Substitutions in an antibody Fv against a ParE-like toxin

Our starting design was an antibody Fv, modelled with both chains resting on a ParE-like toxin domain-containing protein. All structures and binding outcomes here were estimated by computation, and none was measured. Numbering ran sequentially along each chain, without an antibody scheme.

Target: MIPAKVQRKAKAILHLYAQKEVQPRKLAGGLGLALEVGYRWRLLSRDKGATWDLVSHERYNKLTRGKKPRTMR

Starting design: VH: QITLKESGPTLVKPTQTLTLTCTFSGFSATDDAVYVSWIRQPPGKALEWLASIRYGEPPVYNPSLKSRLTVTKDTSKNQVVLTMTNMDPVDTATYYCARFLHNRLDYWGQGTLVTVSS VL: DIQMTQSPSSLSTSVGDRVTITCRASQDINSFLAWYQQKPGKAPKLLIYDADNLESGVASRFSGSGSGTDFTFTISSLQPEDVATYFCQQSYGKSWTFGQGTKLEIK

A model of the two together, with the target as the first chain:
């Protein structure tokens, strides 16, 4: 379950992205684009910014590295 | 240990160009999640953001100063260089470089006072 | 350009008192706000980020709240070492601005 304040911040970040006020990171290996939503959440796009998935940092690591989950700090 | 340190002249004459170097350590020069930012503070006044740069992207500048600012990053030397043209006495300030990560400026250099006078 | 207005400009109060400082943004900045402490001759020190997150290693008497345009910074019980100037800073989008600062003193 994603906290409501995280969802509100993700929407604000996507608004900034649409206005070219924030630049996503380009992921290694052609995996797509990422935006940070605080320290523990990420927005991930695999279609060049057309759609975005809001995922936990742990799930993001699985989806972008193809490796076992890392221990969080 | 993360550190940043500003270096360059402390006295500049009006109309001259200021060049400051931020040398950093303890974090990757090629981590594109990290910005290095330049901020200045005139004596007794508010902080003013000047510019930021991250690996693989053009710098971002304060729009009111953009025509006077150039920032470059040298990843092999762990350095970010600020150039500011046409210096004026009102530009007298302490100049800081700082790290921006996860929506905050979490590490700052000690700052260097630059005085602009005849 | 997003303007940040702090209130009050200065504040003098007693050890143990609750301190409240506010920042108002000229437009909605969601929660893209940080608070810094600066002592004379020193670089700013980060206290609060994302409006309400305490930076690691910062004392728990410091807190922040708010979203949108109105933000509050609180010291729950003022200590002598908290004498400093406090600044808010917005990081909404590409262009960042700081509040003008609040000078905090002890009576």
């Amino acid at each position: 379950m994603i906290p409501a304040k995280v969802q509100r911040k993700a929407k604000a970040i996507l608004h900034l992205y649409a206005q070219k006020e924030v630049q996503p990171r380009k992921l290694a290996g052609g995996l797509g684009l990422a935006l940070e939503v605080g320290y523990r959440w990420r927005l991930l796009s695999r279609d060049k910014g057309a759609t975005w998935d809001l995922v936990s940092h742990e799930r993001y690591n699985k989806l972008t590295r193809g490796k076992k989950p890392r221990t969080m700090r | 240990q993360i550190t940043l340190k500003e270096s360059g002249p402390t006295l500049v004459k009006p109309t001259q160009t200021l060049t400051l170097t931020c040398t950093f350590s303890g974090f990757s020069a090629t981590d594109d999640a990290v910005y290095v930012s330049w901020i200045r503070q005139p004596p007794g006044k508010a902080l003013e953001w000047l510019a930021s740069i991250r690996y693989g992207e053009p710098p971002v500048y304060n729009p009111s100063l953009k025509s006077r600012l150039t920032v470059t990053k040298d990843t092999s030397k762990n350095q970010v260089v600020l150039t500011m043209t046409n210096m004026d006495p009102v530009d007298t300030a302490t100049y800081y470089c700082a790290r921006f990560l996860h929506n905050r400026l979490d590490y700052w250099g000690q700052g260097t006072l630059v005085t602009v006078s005849s | 350009d997003i303007q940040m207005t702090q209130s009050p400009s200065s504040l003098s109060t007693s050890v143990g008192d609750r301190v409240t400082i506010t920042c108002r943004a000229s437009q909605d900045i969601n929660s893209f706000l940080a608070w810094y402490q600066q002592k004379p001759g020193k670089a700013p020190k980060l206290l609060i980020y994302d409006a309400d997150n305490l930076e690691s290693g910062v004392a728990s008497r410091f807190s922040g709240s708010g979203s949108g345009t109105d933000f509050t910074f609180t010291i729950s019980s003022l200590q002598p070492e908290d004498v400093a100037t406090y600044f808010c800073q917005q990081s909404y989008g590409k262009s960042w601005t700081f509040g003008q600062g609040t000078k905090l003193e002890i009576k």

The heavy chain sat on the target's strands and loops. Heavy Asp31 and Asp32 formed salt bridges with target Arg25, and heavy Ala33 packed against it. Heavy Arg54 and Glu57 lay against target Gln23, while heavy His102 reached target Glu36 and Tyr39. The light chain covered a helical surface, where light Asp50 and Asp52 paired with target Lys9 and Lys5, and light Phe32 and Tyr92 supplied aromatic packing. Each mutant was compared with the incumbent, the best design up to that point.

The first mutant combined heavy Ala33Gln with light Asn30Tyr, and predicted binding went down. Heavy Ala33 had touched target Arg25, and light Asn30 target Ala12. Both replacements were larger, but the mutant could not be placed reliably, so its contacts offered no explanation.

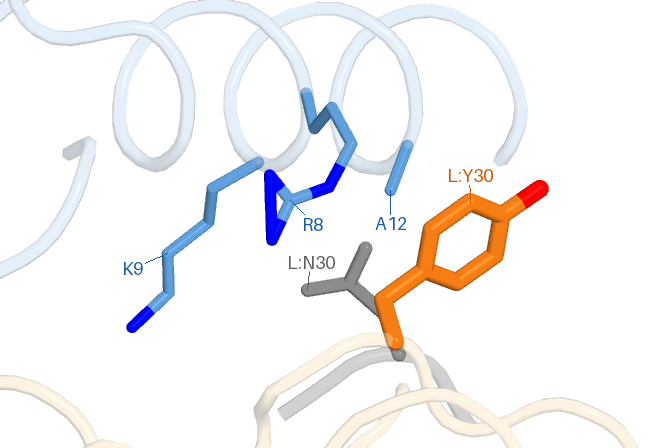
Light Asn30Tyr is shown near target Arg8, Lys9 and Ala12, with the old side chain gray, the new one orange and target residues blue. Dashes in these pictures mark polar contacts in a single prediction; some don't hold up in repeat predictions, and the text doesn't count them.

Heavy Ala33Glu gave roughly unchanged predicted affinity. The glutamate kept the packing against target Arg25 and added salt bridges to target Arg25 and Arg42. However, it sat near the negative charge of target Glu36, and heavy Arg54 lost its hydrogen bond to the backbone of target Pro24. Gains and costs may have cancelled, and the starting design remained the incumbent.

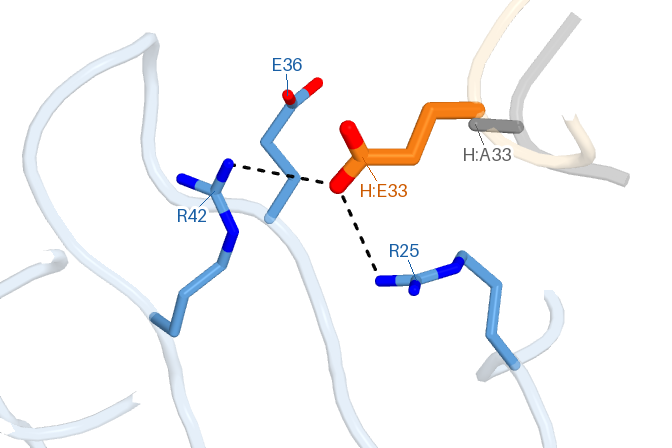
Heavy Ala33Glu is shown with target Arg25, Glu36 and Arg42.

Taken on its own, light Gly93Arg appeared to disfavor modelled binding strongly. The glycine had only grazed target Leu16 and Glu21, and no dependable arrangement emerged for the mutant. Arginine may have been too bulky, or the loop may have needed glycine's backbone freedom.

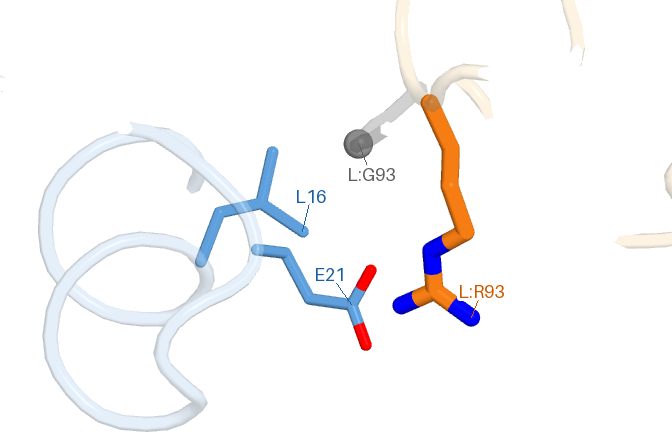
Light Gly93Arg is shown with target Leu16 and Glu21.

With heavy Ala33Gln alone in place, predicted binding fell sharply. Alanine had rested against target Arg25, whereas the glutamine's contacts were uncertain. Since the similarly sized glutamate had been tolerated, bulk alone seemed a poor explanation. Perhaps a longer side chain here paid its way only by pairing with the target's arginines.

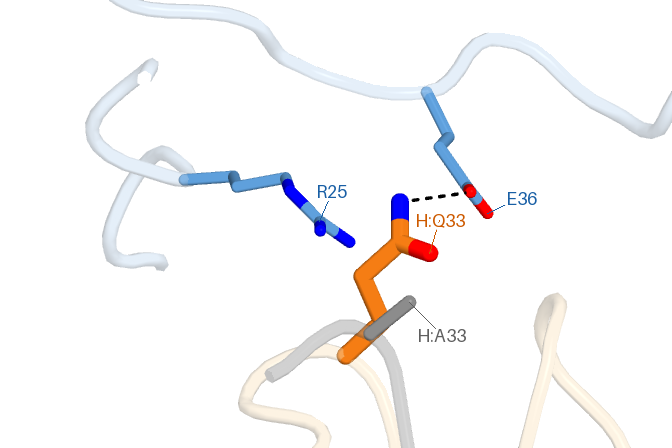
Heavy Ala33Gln is shown with target Arg25 and Glu36.

Predicted engagement of the target by the heavy Arg54Ser mutant waned greatly. The arginine had packed against target Gln23 and hydrogen-bonded to the backbone of target Gln23 and Pro24. Serine was probably too short to reach that loop, although the mutant's placement was too doubtful to confirm this.

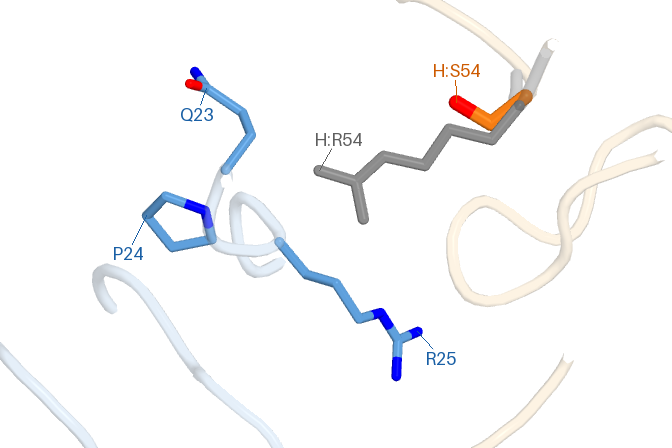
Heavy Arg54Ser is laid onto the earlier design's pose beside target Gln23, Pro24 and Arg25.

In the modelled complex, the mutant carrying heavy Asp31Ala and light Tyr92Arg bound far less favorably than the incumbent. It gave up a carboxylate that had paired with target Arg25 and a ring that had covered target Leu16. Either loss could have mattered, and there was no trustworthy structure to help distinguish them.

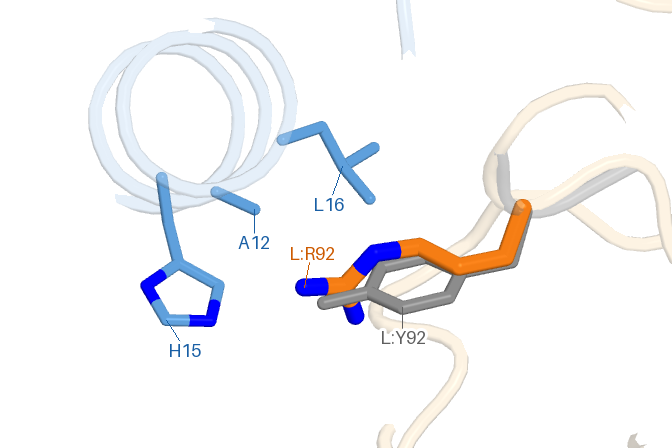
Light Tyr92Arg is laid onto the earlier design's pose beside target Ala12, His15 and Leu16.

For light Phe32Met, predicted binding went down steeply. The phenylalanine had lain against target Lys9 and Ile13, and the mutant found no clear position on the target. Methionine is also hydrophobic, so the result suggested that this helical patch preferred a flat, rigid ring to a flexible chain.

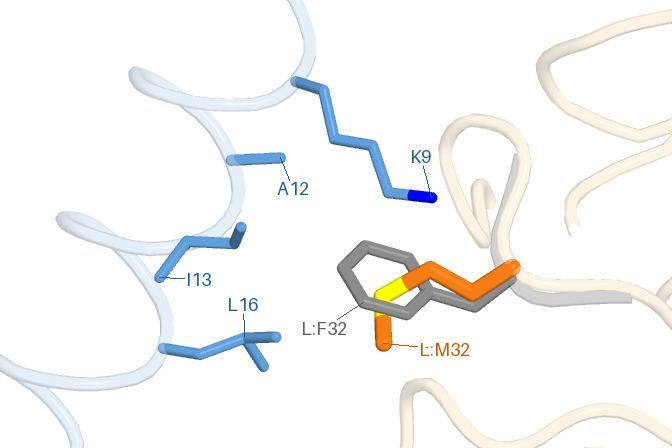
Light Phe32Met is laid onto the earlier design's pose beside target Lys9, Ala12, Ile13 and Leu16.

Heavy Glu57Asn with light Gly93Ser gave a large loss of predicted affinity. Heavy Glu57 had packed against target Gln23, and light Gly93 had brushed target Leu16 and Glu21. The new contacts could not be established. Sensitivity at the glycine would fit the earlier arginine result, but this pair did not isolate either substitution.

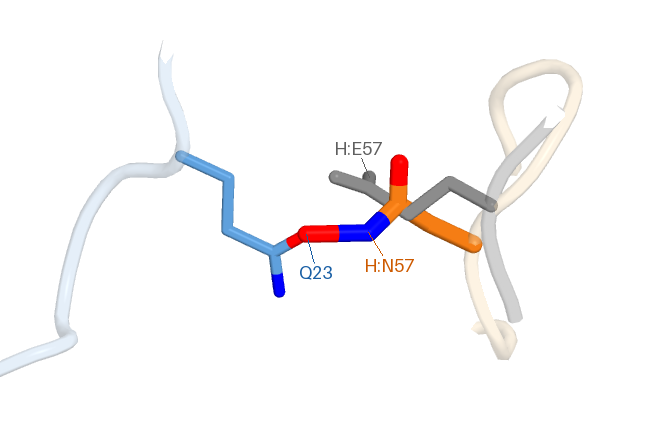
Heavy Glu57Asn is shown with target Gln23.

Taken together, heavy Ala33Trp and heavy His102Arg appeared to disfavor computed binding strongly. The histidine had hydrogen-bonded to target Glu36 and leaned on target Tyr39. Arginine may have missed that geometry, or tryptophan may have crowded the alanine's place beside target Arg25, but the complex was too uncertain to tell. The incumbent was still the starting design.

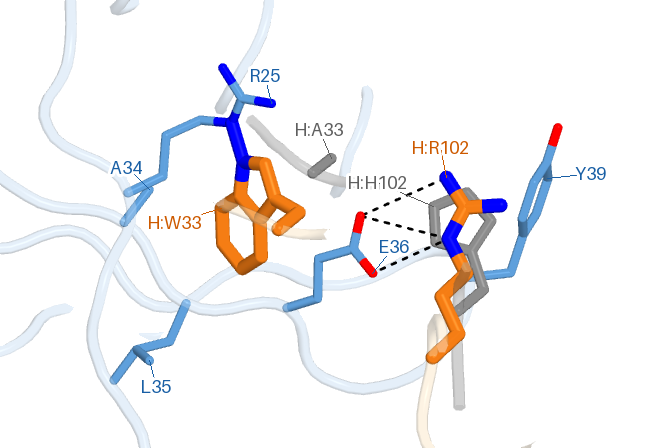
Heavy Ala33Trp and His102Arg are shown with target Arg25, Ala34, Leu35, Glu36 and Tyr39.

With heavy Ala33Glu and heavy Glu57Asn in place, predicted binding rose substantially. Heavy Glu33 again bridged target Arg25 and Arg42, despite lying against target Glu36. Heavy Asn57 kept the packing against target Gln23 and took over the hydrogen bond to the backbone of target Pro24 from heavy Arg54. That arginine now packed against target Arg25 and formed a salt bridge with target Glu36, while heavy Tyr35 gained a hydrogen bond to target Gln23.

Heavy Ala33Glu alone had been about neutral, so the asparagine helped in its presence, perhaps by freeing heavy Arg54 to offset the neighboring negative charges. Whether it would have helped alone was untested. Both substitutions were carried forward in the new incumbent.

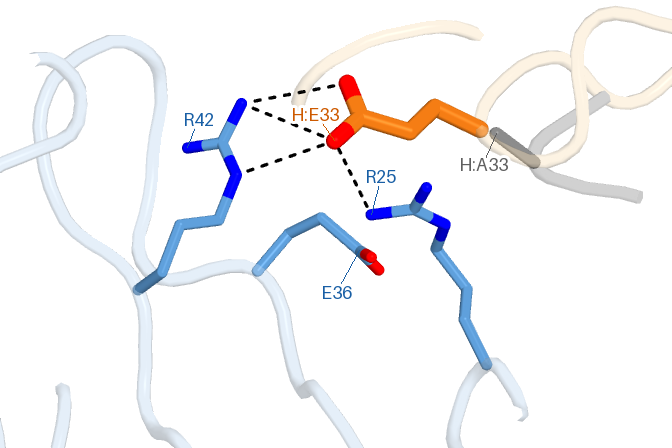
Heavy Ala33Glu is shown among target Arg25, Glu36 and Arg42.

Predicted engagement by the mutant with heavy Asp32Arg and heavy Gly56Ser waned considerably. The new arginine still packed against target Arg25 but lacked the aspartate's salt bridge. The serine merely skimmed target Lys26, as the glycine had skimmed target Met72. Heavy Asn57 gained a hydrogen bond to target Gln23, but heavy Tyr35 and the backbone of heavy Pro58 lost theirs, and heavy Arg54 lost its bridge to target Glu36. Charge reversal seemed the likelier cause, though it was not tested separately.

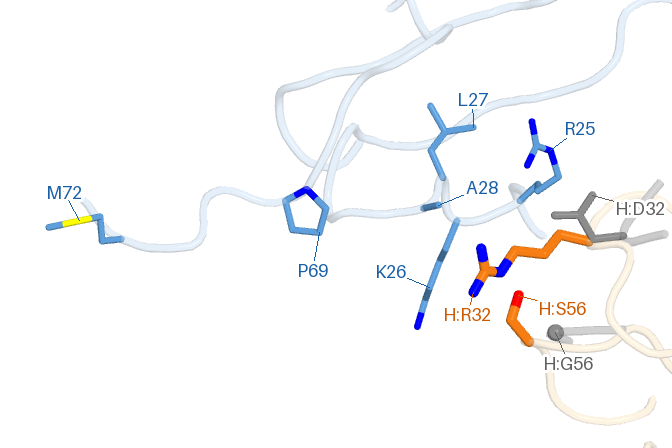
Heavy Asp32Arg and Gly56Ser are shown with target Arg25, Lys26, Leu27, Ala28, Pro69 and Met72.

In the computed complex, the mutant with heavy Arg54Asn and heavy Asn57Tyr bound much less favorably than the incumbent. Between them, the original residues had held target Gln23, Pro24, Arg25 and Glu36. No convincing fit was found for the mutant, but removing the charge and enlarging its neighbor plausibly disrupted this polar network.

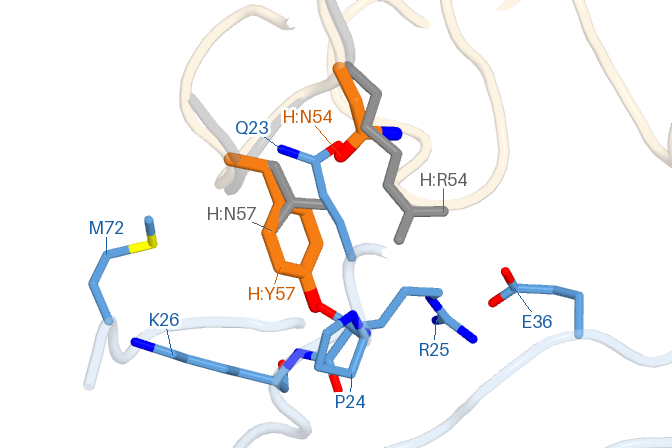
Heavy Arg54Asn and Asn57Tyr are laid onto the earlier design's pose near target Gln23, Pro24, Arg25 and Glu36.

For heavy Asn103Tyr, predicted binding went up. The asparagine had scarcely reached target Lys9 and Gly38. Tyrosine packed against target Lys9, Ile13, Glu36 and Val37 and hydrogen-bonded to the backbone of target Glu36. Its ring apparently filled space between helix and strand, and this mutant became the incumbent.

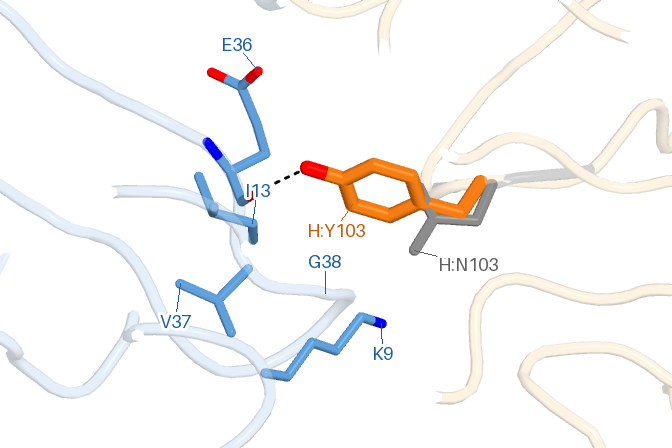
Heavy Asn103Tyr is shown with target Lys9, Ile13, Glu36, Val37 and Gly38.

Heavy Tyr103Lys with light Phe32Met gave a large loss of predicted affinity. Both rings had rested on target Lys9 and Ile13, and without them the binding geometry was unresolved. A lysine near target Lys9 might have been repelled, but light Phe32Met had already been costly alone, so the lysine's share was unknown.

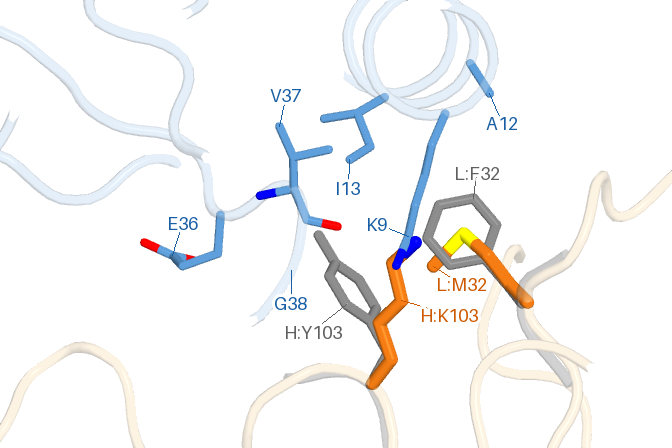
Heavy Tyr103Lys and light Phe32Met are laid onto the earlier design's pose near target Lys9, Ile13, Glu36 and Val37.

By itself, heavy Tyr103Ala appeared to disfavor predicted binding. Alanine kept no consistent contact with the target, giving up the tyrosine's packing and hydrogen bond. A new contact between heavy Asp32 and target Pro69 evidently did not compensate, and the tyrosine stayed.

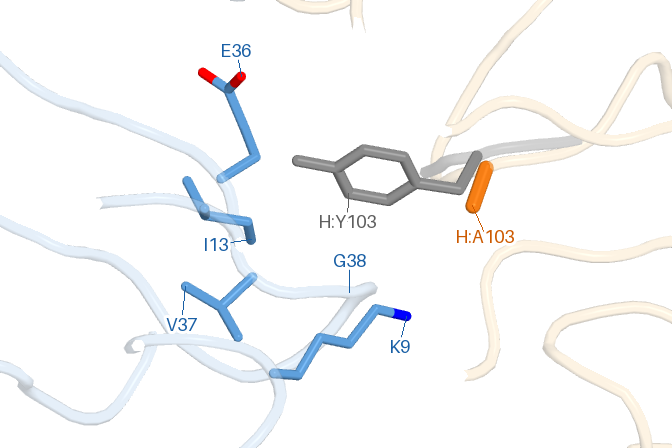
Heavy Tyr103Ala is shown with target Lys9, Ile13, Glu36, Val37 and Gly38.

The best design overall carried heavy Ala33Glu, Glu57Asn and Asn103Tyr, with the light chain unchanged. It was predicted to bind far better than the starting design, and its interface was modelled with confidence.

Final design: VH: QITLKESGPTLVKPTQTLTLTCTFSGFSATDDEVYVSWIRQPPGKALEWLASIRYGNPPVYNPSLKSRLTVTKDTSKNQVVLTMTNMDPVDTATYYCARFLHYRLDYWGQGTLVTVSS VL: DIQMTQSPSSLSTSVGDRVTITCRASQDINSFLAWYQQKPGKAPKLLIYDADNLESGVASRFSGSGSGTDFTFTISSLQPEDVATYFCQQSYGKSWTFGQGTKLEIK

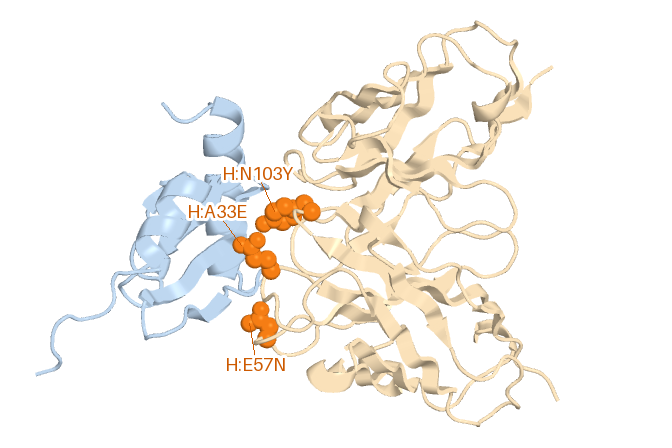
The whole final complex is shown with the target pale blue, the binder pale orange and side chains that differ from the start as orange spheres.

So what did this target want? Around target Arg25 and Arg42, the predictions favored acidic side chains at heavy positions 32 and 33, supported by heavy Arg54 facing target Glu36 and a short, neutral hydrogen-bonding residue, heavy Asn57, at the target loop. Over target Lys9 and Ile13, they favored the aromatic rings of heavy Tyr103 and light Phe32. The best design also kept heavy His102 against target Tyr39, light Tyr92 on target Leu16, and light Asp50 and Asp52 beside the target's helical lysines.

The predictions argued against glutamine at heavy position 33, shortening heavy Arg54, removing either ring over target Ile13, and replacing light Gly93 with arginine. Less directly, they also warned against a positive charge at heavy position 32, beside target Arg25.